# Reshaping a nanobody's loops against Syd

A phenylalanine on one strand of the SecY interacting protein Syd lies where all three binding loops of this nanobody meet. Around it, the target presents a helix with hydrophobic side chains and several loops rich in acidic residues. The structures and binding effects described here, however plausible, are computed and have not been measured.

Target sequence: MEIKKELERYFKELMNVWETKYGTYPKVPWDAEMDPLLYLSNPDEEGYVYWKPVEKNKIDNFIEIQKELSMNIHDAIKEYFNSYWFLDIQGFYGIRLVTLEPVEPNKSIVEFIRIMKRYEESQGREFRYIQIGFVSPEDMALIFDNETGQILIENFETEEKEFFANSLVELINNLTVEQR

Starting nanobody: DVQLVESGGGLVQAGGSLRLSCAASGFTLINYYMYWGRQAPGKGREWVSGIRRYDGGTAYASSVKGRFTISRDNAKNTLYLQMNNLKPEDTALYYCAKNPGGYYSVILDDPLVYWGQGTQVTVSS

The two are predicted to dock like this:
């Protein structure tokens, strides 16, 4: 509920800023294979389509993946991926730009977690962190520590990790659409 | 130091094929959403194709779907665009892009998108 509430606040701010600056909803490249649930238009002559987030009414179940992985998935992750359907969103956390991982109607978070696990194992690493986005300008992974609920940033190339936020709620609460 | 170096462009007859390469250095390509864009003379930048990090999911502009194929070779840290059945309207400077965000938030004029310098494709009638 707290994560869903903060996402709602952020999406309202996002919609307001786009309306104010451009007189439109946010836009992305059109993808014919995307479930059109999020789309508000046909593609324009440059191949872009307007979209908005949609409240999610189907709840992904984590029981089977938790058995498969022999681990619990943190409740914050379950709430995050069960709150809204949305495409990429960007926001400022202080001076840093945060881009959050999309929640797409035709993709399963369970499959995404399985894919992340395979990737980490292919690199000889234990699966613990769930990537939820990126941080710029440093081009670092924004990762969720599934054991502690904390948010870290990781340099993809060196694998060095740095504390970023105490929780996913805190991260989203402090996310602003425009830099102050 | 992040670098994107495109190659493989050239002059080709309509109906022909080209394969573009984008050699990436200073970062690990699979960790990012990667895109091809193009800019025809006197026109704005146009998104062409993208490939998602990890699962390799692909997407295409309607004007190129079925003719172009994006792919990557992680061992070579290189992105590719196979272009078949080329048409004169495909004539443009083609460039690859590294985006810290997701595929769906890419606006070609987004200042956070890092671009290569491009490779020219010219399709004659």
């Amino acid at each position: 509920m707290e994560i869903k509430k903060e996402l709602e606040r952020y999406f309202k701010e996002l919609m307001n800023v786009w309306e104010t600056k451009y007189g439109t909803y946010p836009k992305v490249p059109w993808d014919a294979e995307m479930d059109p649930l999020l789309y508000l238009s046909n593609p324009d002559e440059e191949g872009y389509v307007y979209w908005k987030p949609v409240e999610k009414n189907k709840i992904d179940n984590f029981i089977e993946i938790q058995k498969e992985l022999s681990m619990n998935i943190h409740d914050a992750i379950k709430e995050y991926f069960n709150s809204y359907w949305f495409l990429d969103i960007q926001g400022f956390y202080g001076i840093r730009l945060v881009t959050l991982e999309p929640v797409e109607p035709n993709k399963s978070i369970v499959e995404f977690i399985r894919i992340m696990k395979r990737y980490e194992e292919s690199q000889g690493r234990e699966f613990r962190y769930i990537q939820i986005g990126f941080v710029s300008p440093e081009d670092m992974a924004l990762i969720f520590d599934n054991e502690t609920g904390q948010i870290l940033i990781e340099n993809f190339e060196t694998e060095e990790k740095e504390f970023f936020a105490n929780s996913l709620v805190e991260l989203i609460n402090n996310l602003t659409v425009e830099q102050r | 130091d992040v670098q994107l170096v495109e190659s493989g462009g050239g002059l080709v007859q309509a109906g022909g094929s080209l394969r573009l390469s984008c050699a990436a250095s200073g970062f690990t390509l699979i960790n990012y959403y990667m895109y091809w864009g193009r800019q025809a003379p006197g026109k704005g930048r146009e998104w062409v194709s993208g490939i998602r990090r990890y699962d390799g999911g692909t997407a295409y502009a309607s004007s190129v779907k079925g003719r172009f194929t994006i792919s990557r070779d992680n061992a070579k840290n290189t992105l590719y665009l196979q272009m078949n059945n080329l048409k004169p309207e495909d004539t443009a400077l083609y460039y690859c892009a590294k985006n810290p965000g997701g595929y769906y938030s890419v606006i070609l004029d987004d200042p956070l998108v890092y671009w290569g310098q491009g490779t020219q494709v010219t399709v004659s009638s």

Residues are numbered sequentially along each chain, without an antibody numbering scheme. The central phenylalanine is Syd's Phe134, and the nanobody's loops are CDR1, CDR2 and CDR3.

## CDR1 and CDR3 across the target's strands

The first variant changes serine 105 to glycine in CDR3 and is predicted to bind about as well as the start. The serine only grazes Syd's Asp88, and the glycine only grazes its Tyr48. The nanobody's Asn31 loses a hydrogen bond to target Tyr119 at no evident cost. The starting design stays in place.

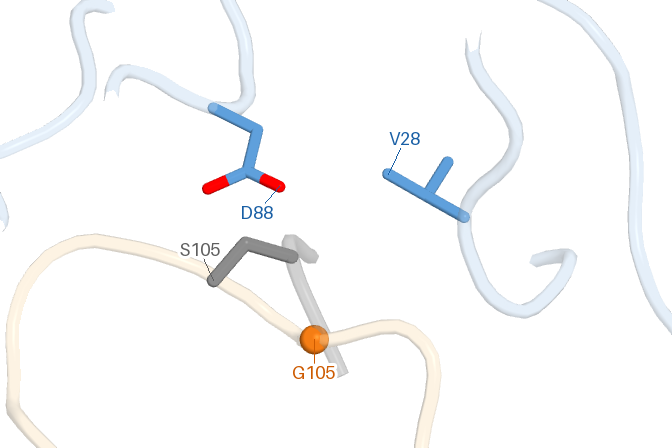
Serine 105 to glycine near Syd's Val28 and Asp88, with the old side chain in gray, the new residue in orange and the target in blue. Only one of the repeated predictions is pictured each time, with dashes for its possible hydrogen bonds; the text follows the consensus of the predictions, so the two can differ.

Swapping asparagine 31 to arginine in CDR1, together with leucine 112 to tyrosine in CDR3, is predicted to strengthen binding greatly. Asn31 hydrogen-bonds to Syd's Tyr119 and rests against its Phe156. The longer arginine lies against both rings, hydrogen-bonds to target Gln131 and forms a salt bridge with target Glu154, although it also approaches Syd's positively charged Arg125.

At position 112, leucine hardly reaches Syd's Leu97, whereas the broad tyrosine ring covers its Leu97, Ser136 and Pro137. Elsewhere, the nanobody's Thr28 trades hydrogen bonds with target Glu157 for packing against Tyr119, and its Tyr54 meets target Met116. Either swap could contribute, and both are carried forward.

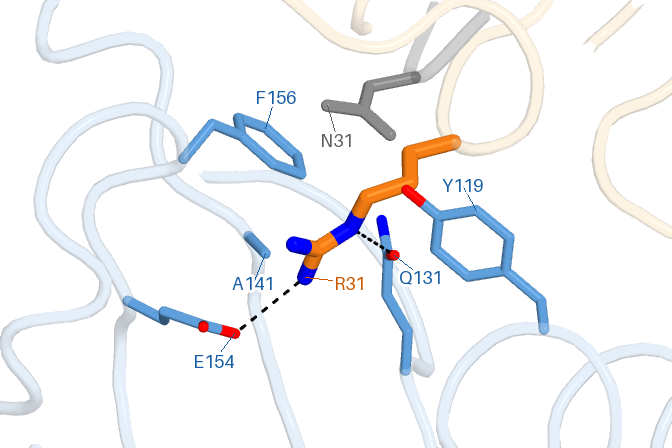
Asparagine 31 to arginine, with Syd's Tyr119, Gln131, Glu154 and Phe156.

Changing tyrosine 32 to phenylalanine in CDR1 and valine 106 to threonine in CDR3 leaves predicted binding essentially unchanged. Phe32 keeps the ring contacts with Syd's Phe134 and Phe156 but, lacking a hydroxyl, gives up the hydrogen bond and packing with its Asp139. Thr106 brushes target Pro29, where valine had no lasting contact. The swaps may each be neutral or may offset one another, and the pair is not kept.

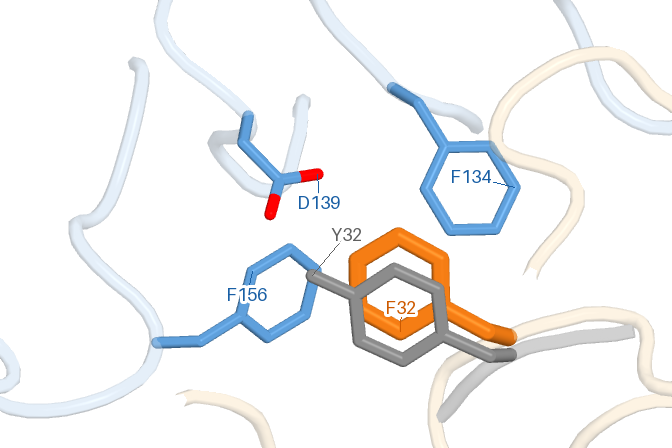
Tyrosine 32 to phenylalanine beside Syd's Phe134, Asp139 and Phe156.

A variant pairing tyrosine 32 to phenylalanine with tyrosine 104 to serine in CDR3 is predicted to bind better. Phe32 again keeps its aromatic neighbors and lets go of Syd's Asp139. Tyr104 spreads over target Val28, Met34, Leu87, Asp88 and Glu104, hydrogen-bonding to the last. The small serine instead hydrogen-bonds to target Asp88 through both backbone and side chain.

Other parts of CDR3 gain contacts: Pro100 makes a backbone hydrogen bond to Syd's Thr99, Tyr103 meets its Val28, and Val106 meets its Pro29. The loop's Ser105, however, loses a backbone hydrogen bond to target Asp88. Removing bulk may let the loop settle more closely, though the serine is not tested alone. Both swaps enter the best design so far.

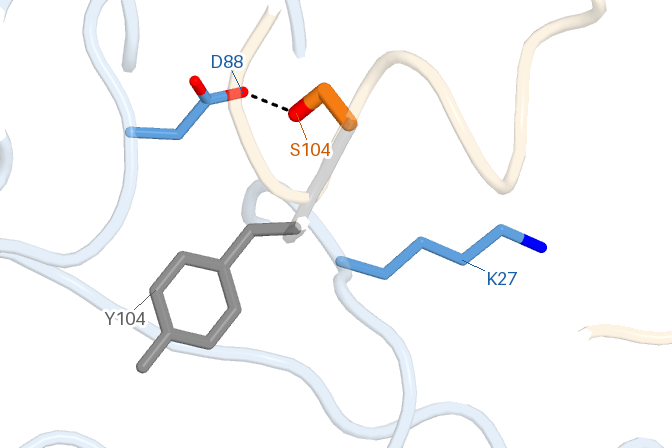
Tyrosine 104 to serine near Syd's Lys27 and Asp88, with the old binder laid onto the new pose.

## CDR2 beside the central phenylalanine

Turning arginine 53 to glycine in CDR2 is predicted to weaken binding severely. The arginine forms a salt bridge with Syd's Glu101 and lies against its Phe134, while glycine holds no steady contact. The nanobody's Lys65, Pro100 and Val106 also lose contacts. Arginine probably suits this spot because it offers both a charged tip for the acid and a long stem for the ring. Arg53 stays.

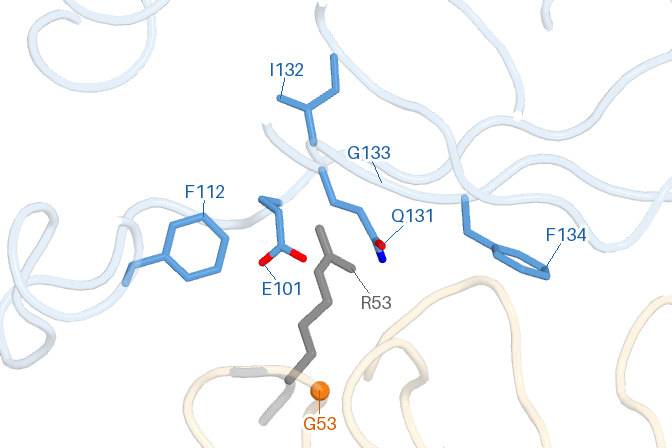
Arginine 53 to glycine, with Syd's Glu101, Phe112, Gln131 and Phe134.

## Positions 112, 31 and 32 around the central strands

The swap of tyrosine 112 to threonine is predicted to impair binding. The short threonine just reaches Syd's Ser136, abandoning the surface that the ring covers across its Leu97, Ser136 and Pro137. The nanobody's Pro100 also loses its backbone bond to target Thr99. This single swap suggests that the large side chain contributes in its own right, and Tyr112 is retained.

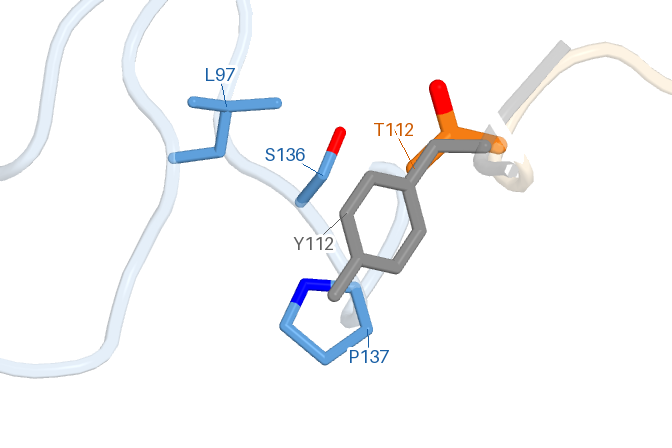
Tyrosine 112 to threonine against Syd's Leu97, Ser136 and Pro137.

With arginine 31 to asparagine in CDR1 and asparagine 99 to glycine in CDR3, the nanobody is predicted to bind far worse. Asn31 still touches Syd's Phe156 but makes neither the salt bridge to its Glu154 nor the hydrogen bonds to its Gln131. The nanobody's Thr28 returns from target Tyr119 to Glu157, and its Tyr54 loses packing against target Gln131. Asn99 only skims Syd's Phe134, yet a glycine there, with no stable contact, could also loosen CDR3. The two effects cannot be separated, and neither swap is kept.

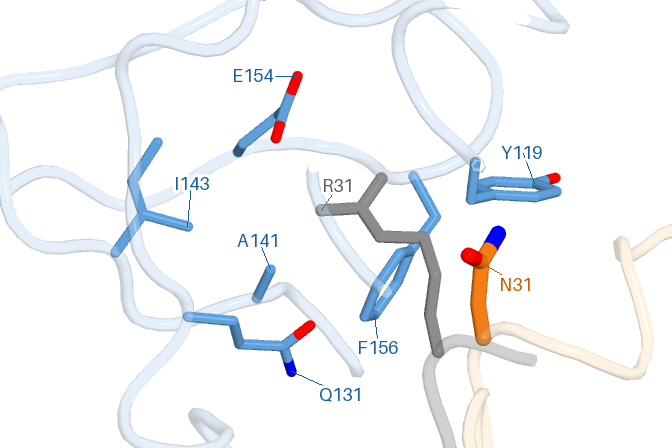
Arginine 31 to asparagine among Syd's Tyr119, Gln131, Glu154 and Phe156.

On its own, arginine 31 to histidine is predicted to weaken binding. Histidine sits against Syd's Tyr119 and Phe156, but it is shorter than arginine and usually uncharged, and the links to target Gln131 and Glu154 disappear. The pose shifts, and the nanobody's Tyr54 no longer packs against target Phe112 and Gln131. Both asparagine and histidine touch the aromatic patch, so arginine's advantage probably lies in its reach and charge. Arg31 remains.

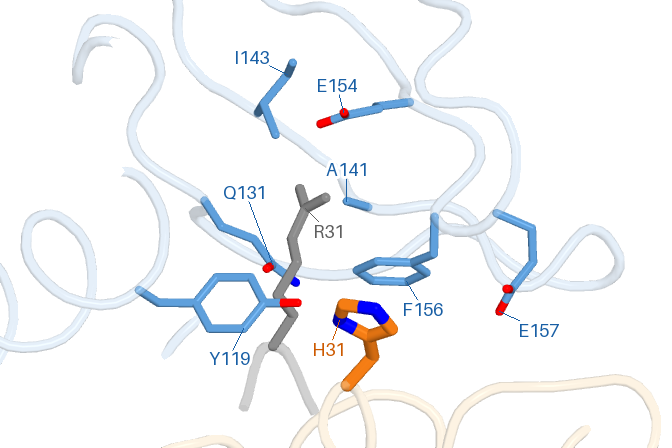
Arginine 31 to histidine, with Syd's Tyr119, Gln131, Glu154, Phe156 and Glu157.

Combining phenylalanine 32 to tyrosine with leucine 108 to isoleucine in CDR3 gives a variant predicted to bind worse. Tyr32 regains its hydrogen bond to Syd's Asp139, while Ile108 loses the contact that leucine makes with its Trp18. The bond from the nanobody's Pro100 to target Thr99 also goes. Either swap could be responsible, but restoring a hydrogen bond evidently does not guarantee a gain. Both are set aside.

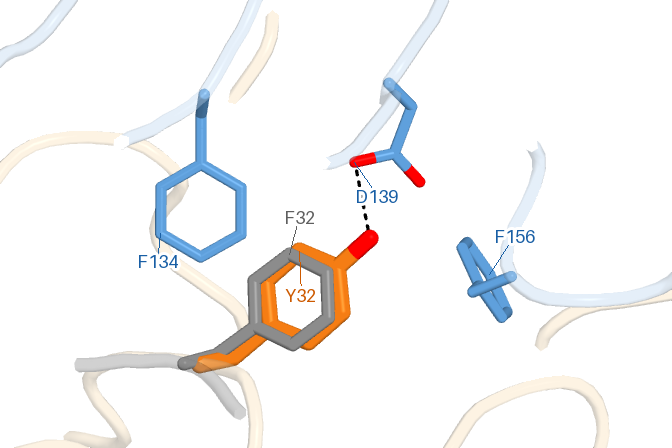
Phenylalanine 32 to tyrosine beside Syd's Phe134, Asp139 and Phe156.

## CDR3 along Syd's Pro29 and Gln90

Made alone, valine 106 to threonine is predicted to improve binding. Valine rests against Syd's Pro29, while the similarly shaped but more polar threonine touches it only lightly, so the contacts do not explain the gain. The same swap belonged to a neutral pair when the nanobody still had Tyr104, which suggests that its effect depends on the surrounding loop. Thr106 joins the best design so far.

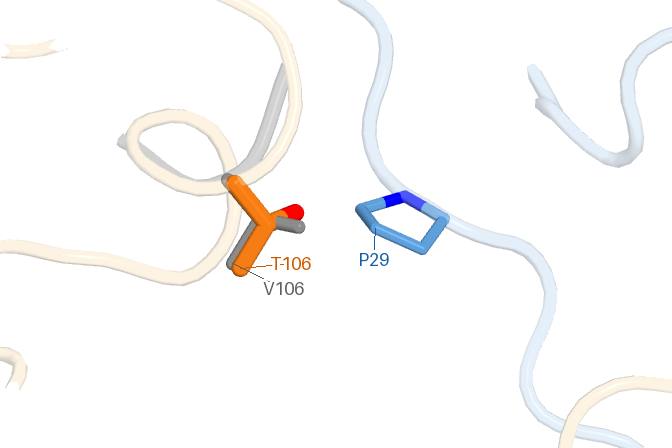
Valine 106 to threonine next to Syd's Pro29.

Two CDR3 swaps, isoleucine 107 to leucine and aspartate 110 to histidine, are together predicted to impair binding. Ile107 nestles against Syd's Lys27, Val28, Pro29 and Tyr48, and leucine, with the same atoms branched differently, holds none of these contacts. His110 keeps a hydrogen bond to target Gln90 and adds packing there, but the nanobody's Ser105 loses its own bond to that glutamine. The lost isoleucine packing is a plausible cause, though it is not isolated. The variant is dropped.

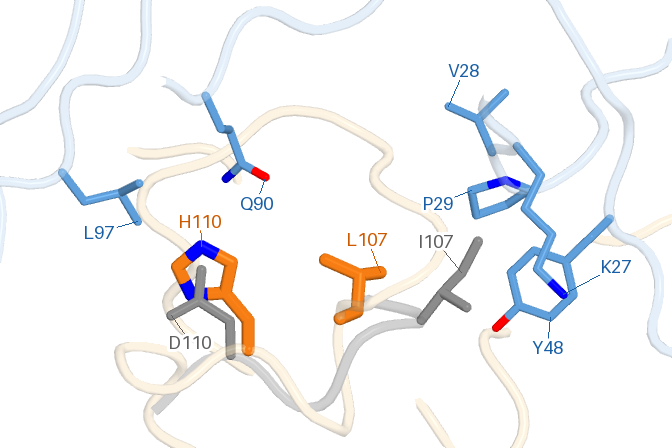
Isoleucine 107 to leucine and aspartate 110 to histidine, with Syd's Lys27, Val28, Pro29, Tyr48 and Gln90.

The variant carrying phenylalanine 32 to serine and serine 104 to arginine is predicted to bind worse. Ser32 still touches Syd's Phe134 but loses its Phe156. Arg104 exchanges the hydrogen bonds to target Asp88 for salt bridges with Syd's Asp31 and Glu104 and contact with its Pro29. The pose shifts, and the nanobody's Tyr103 comes away from target Val28 and Leu87. The new charge pairs apparently fail to repay what the two swaps disturb, so Phe32 and Ser104 stay.

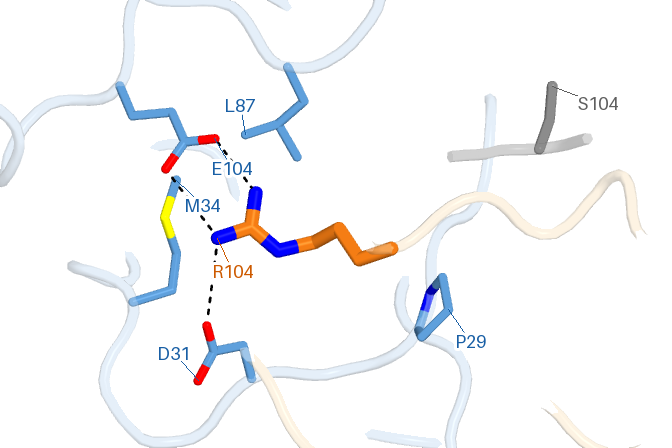
Serine 104 to arginine near Syd's Pro29, Asp31 and Glu104, with the old binder laid onto the new pose.

Pairing isoleucine 107 to leucine with aspartate 110 to glutamine is predicted to weaken binding sharply. Leucine again loses the whole patch around Syd's Val28 and Tyr48. Unlike aspartate or histidine, Gln110 makes no hydrogen bond to target Gln90 and scarcely touches it. The nanobody's Pro100 also loses its bond to target Thr99. Since the two Leu107 variants differ only at position 110, the deeper loss here suggests that a hold on Syd's Gln90 matters. Neither swap is carried forward.

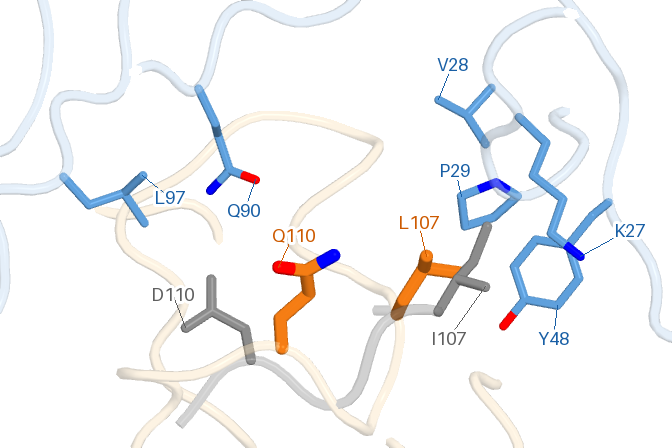
Isoleucine 107 to leucine and aspartate 110 to glutamine, with Syd's Lys27, Val28, Pro29, Tyr48 and Gln90.

## The edge of CDR1

Changing glycine 26 to histidine makes no appreciable difference to predicted binding. Glycine hardly meets Syd's Glu157, whereas histidine leans on it and forms a hydrogen bond. Elsewhere, the framework's Lys65 loses contact with target Ala32. A polar contact at the rim may gain little because water can satisfy the same groups. The design keeps Gly26.

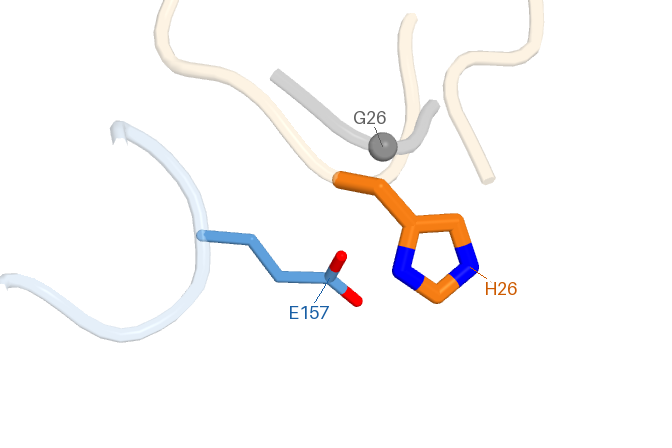
Glycine 26 to histidine beside Syd's Glu157.

## Serine and proline within CDR3

Swapping serine 105 to tyrosine is predicted to impair binding greatly. In the best design so far, the serine hydrogen-bonds to Syd's Gln90, while tyrosine merely brushes its Asp88. The nanobody's Tyr103 also loses target Leu87, and its Ile107 loses target Lys27 and Val28. Glycine was tolerated here in the starting design, so the likelier problem is a bulky ring displacing the loop. Ser105 is retained.

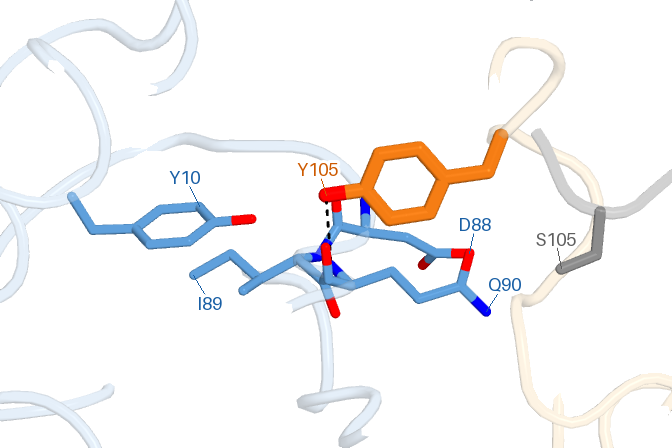
Serine 105 to tyrosine near Syd's Tyr10, Asp88, Ile89 and Gln90, with the old binder laid onto the new pose.

After a swap of proline 100 to valine, the nanobody is predicted to bind much worse. Both residues make a backbone hydrogen bond to Syd's Thr99 and lie against its Phe134, and the only loss is between the nanobody's Tyr54 and target Ile115. The contacts do not account for so large an effect. Proline restricts the backbone and may hold CDR3 in a useful shape. Pro100 stays.

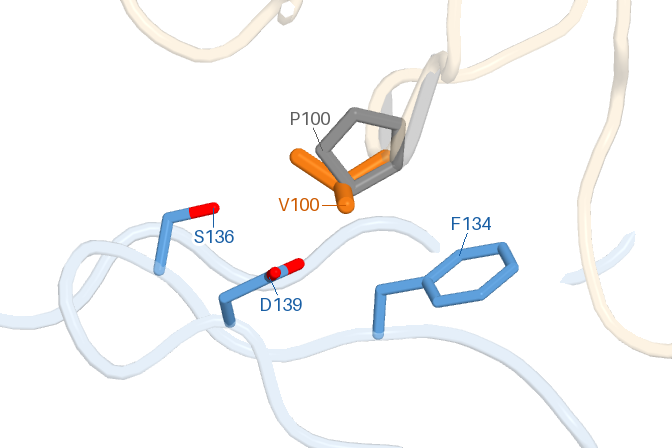
Proline 100 to valine, with Syd's Phe134, Ser136 and Asp139.

## The whole interface

The best design overall carries asparagine 31 to arginine, tyrosine 32 to phenylalanine, tyrosine 104 to serine, valine 106 to threonine and leucine 112 to tyrosine. It is predicted to bind far better than the start, and its interface is modelled with confidence.

Final nanobody: DVQLVESGGGLVQAGGSLRLSCAASGFTLIRFYMYWGRQAPGKGREWVSGIRRYDGGTAYASSVKGRFTISRDNAKNTLYLQMNNLKPEDTALYYCAKNPGGYSSTILDDPYVYWGQGTQVTVSS

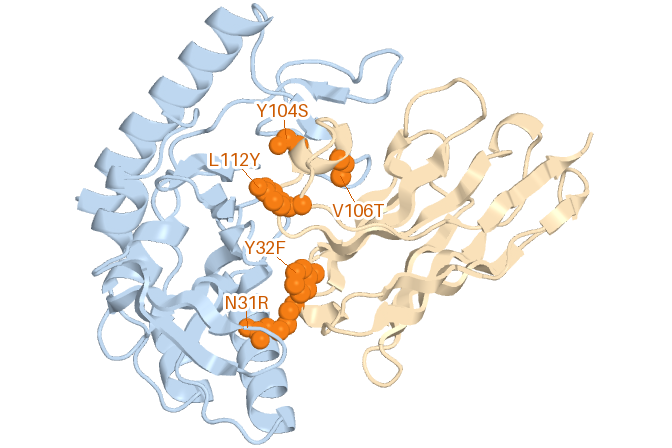
The whole final complex, with Syd in pale blue, the nanobody in pale orange and the side chains that differ from the start as orange spheres.

The predictions favor long, positively charged side chains where Syd places an acid beside an aromatic ring: Arg31 for its Glu154 and Phe156, and Arg53 for its Glu101 and Phe134. They also favor a broad ring at nanobody position 112, over target Leu97 and Pro137. Tyr54 covers Syd's helix in the final model, though no variant tests it.

In CDR3, the predictions favor proline at 100, a small residue at 105 and, alongside Ser104, threonine at 106. Paired swaps give less direct support to an aromatic ring at position 32, a serine at 104 facing Syd's Asp88, an isoleucine at 107 against its Val28 and Tyr48, and a hydrogen-bonding partner at 110 for its Gln90. The changes to avoid are shortening the two arginines or Tyr112, crowding position 105, trading the proline for valine, and adding salt bridges at the expense of existing packing.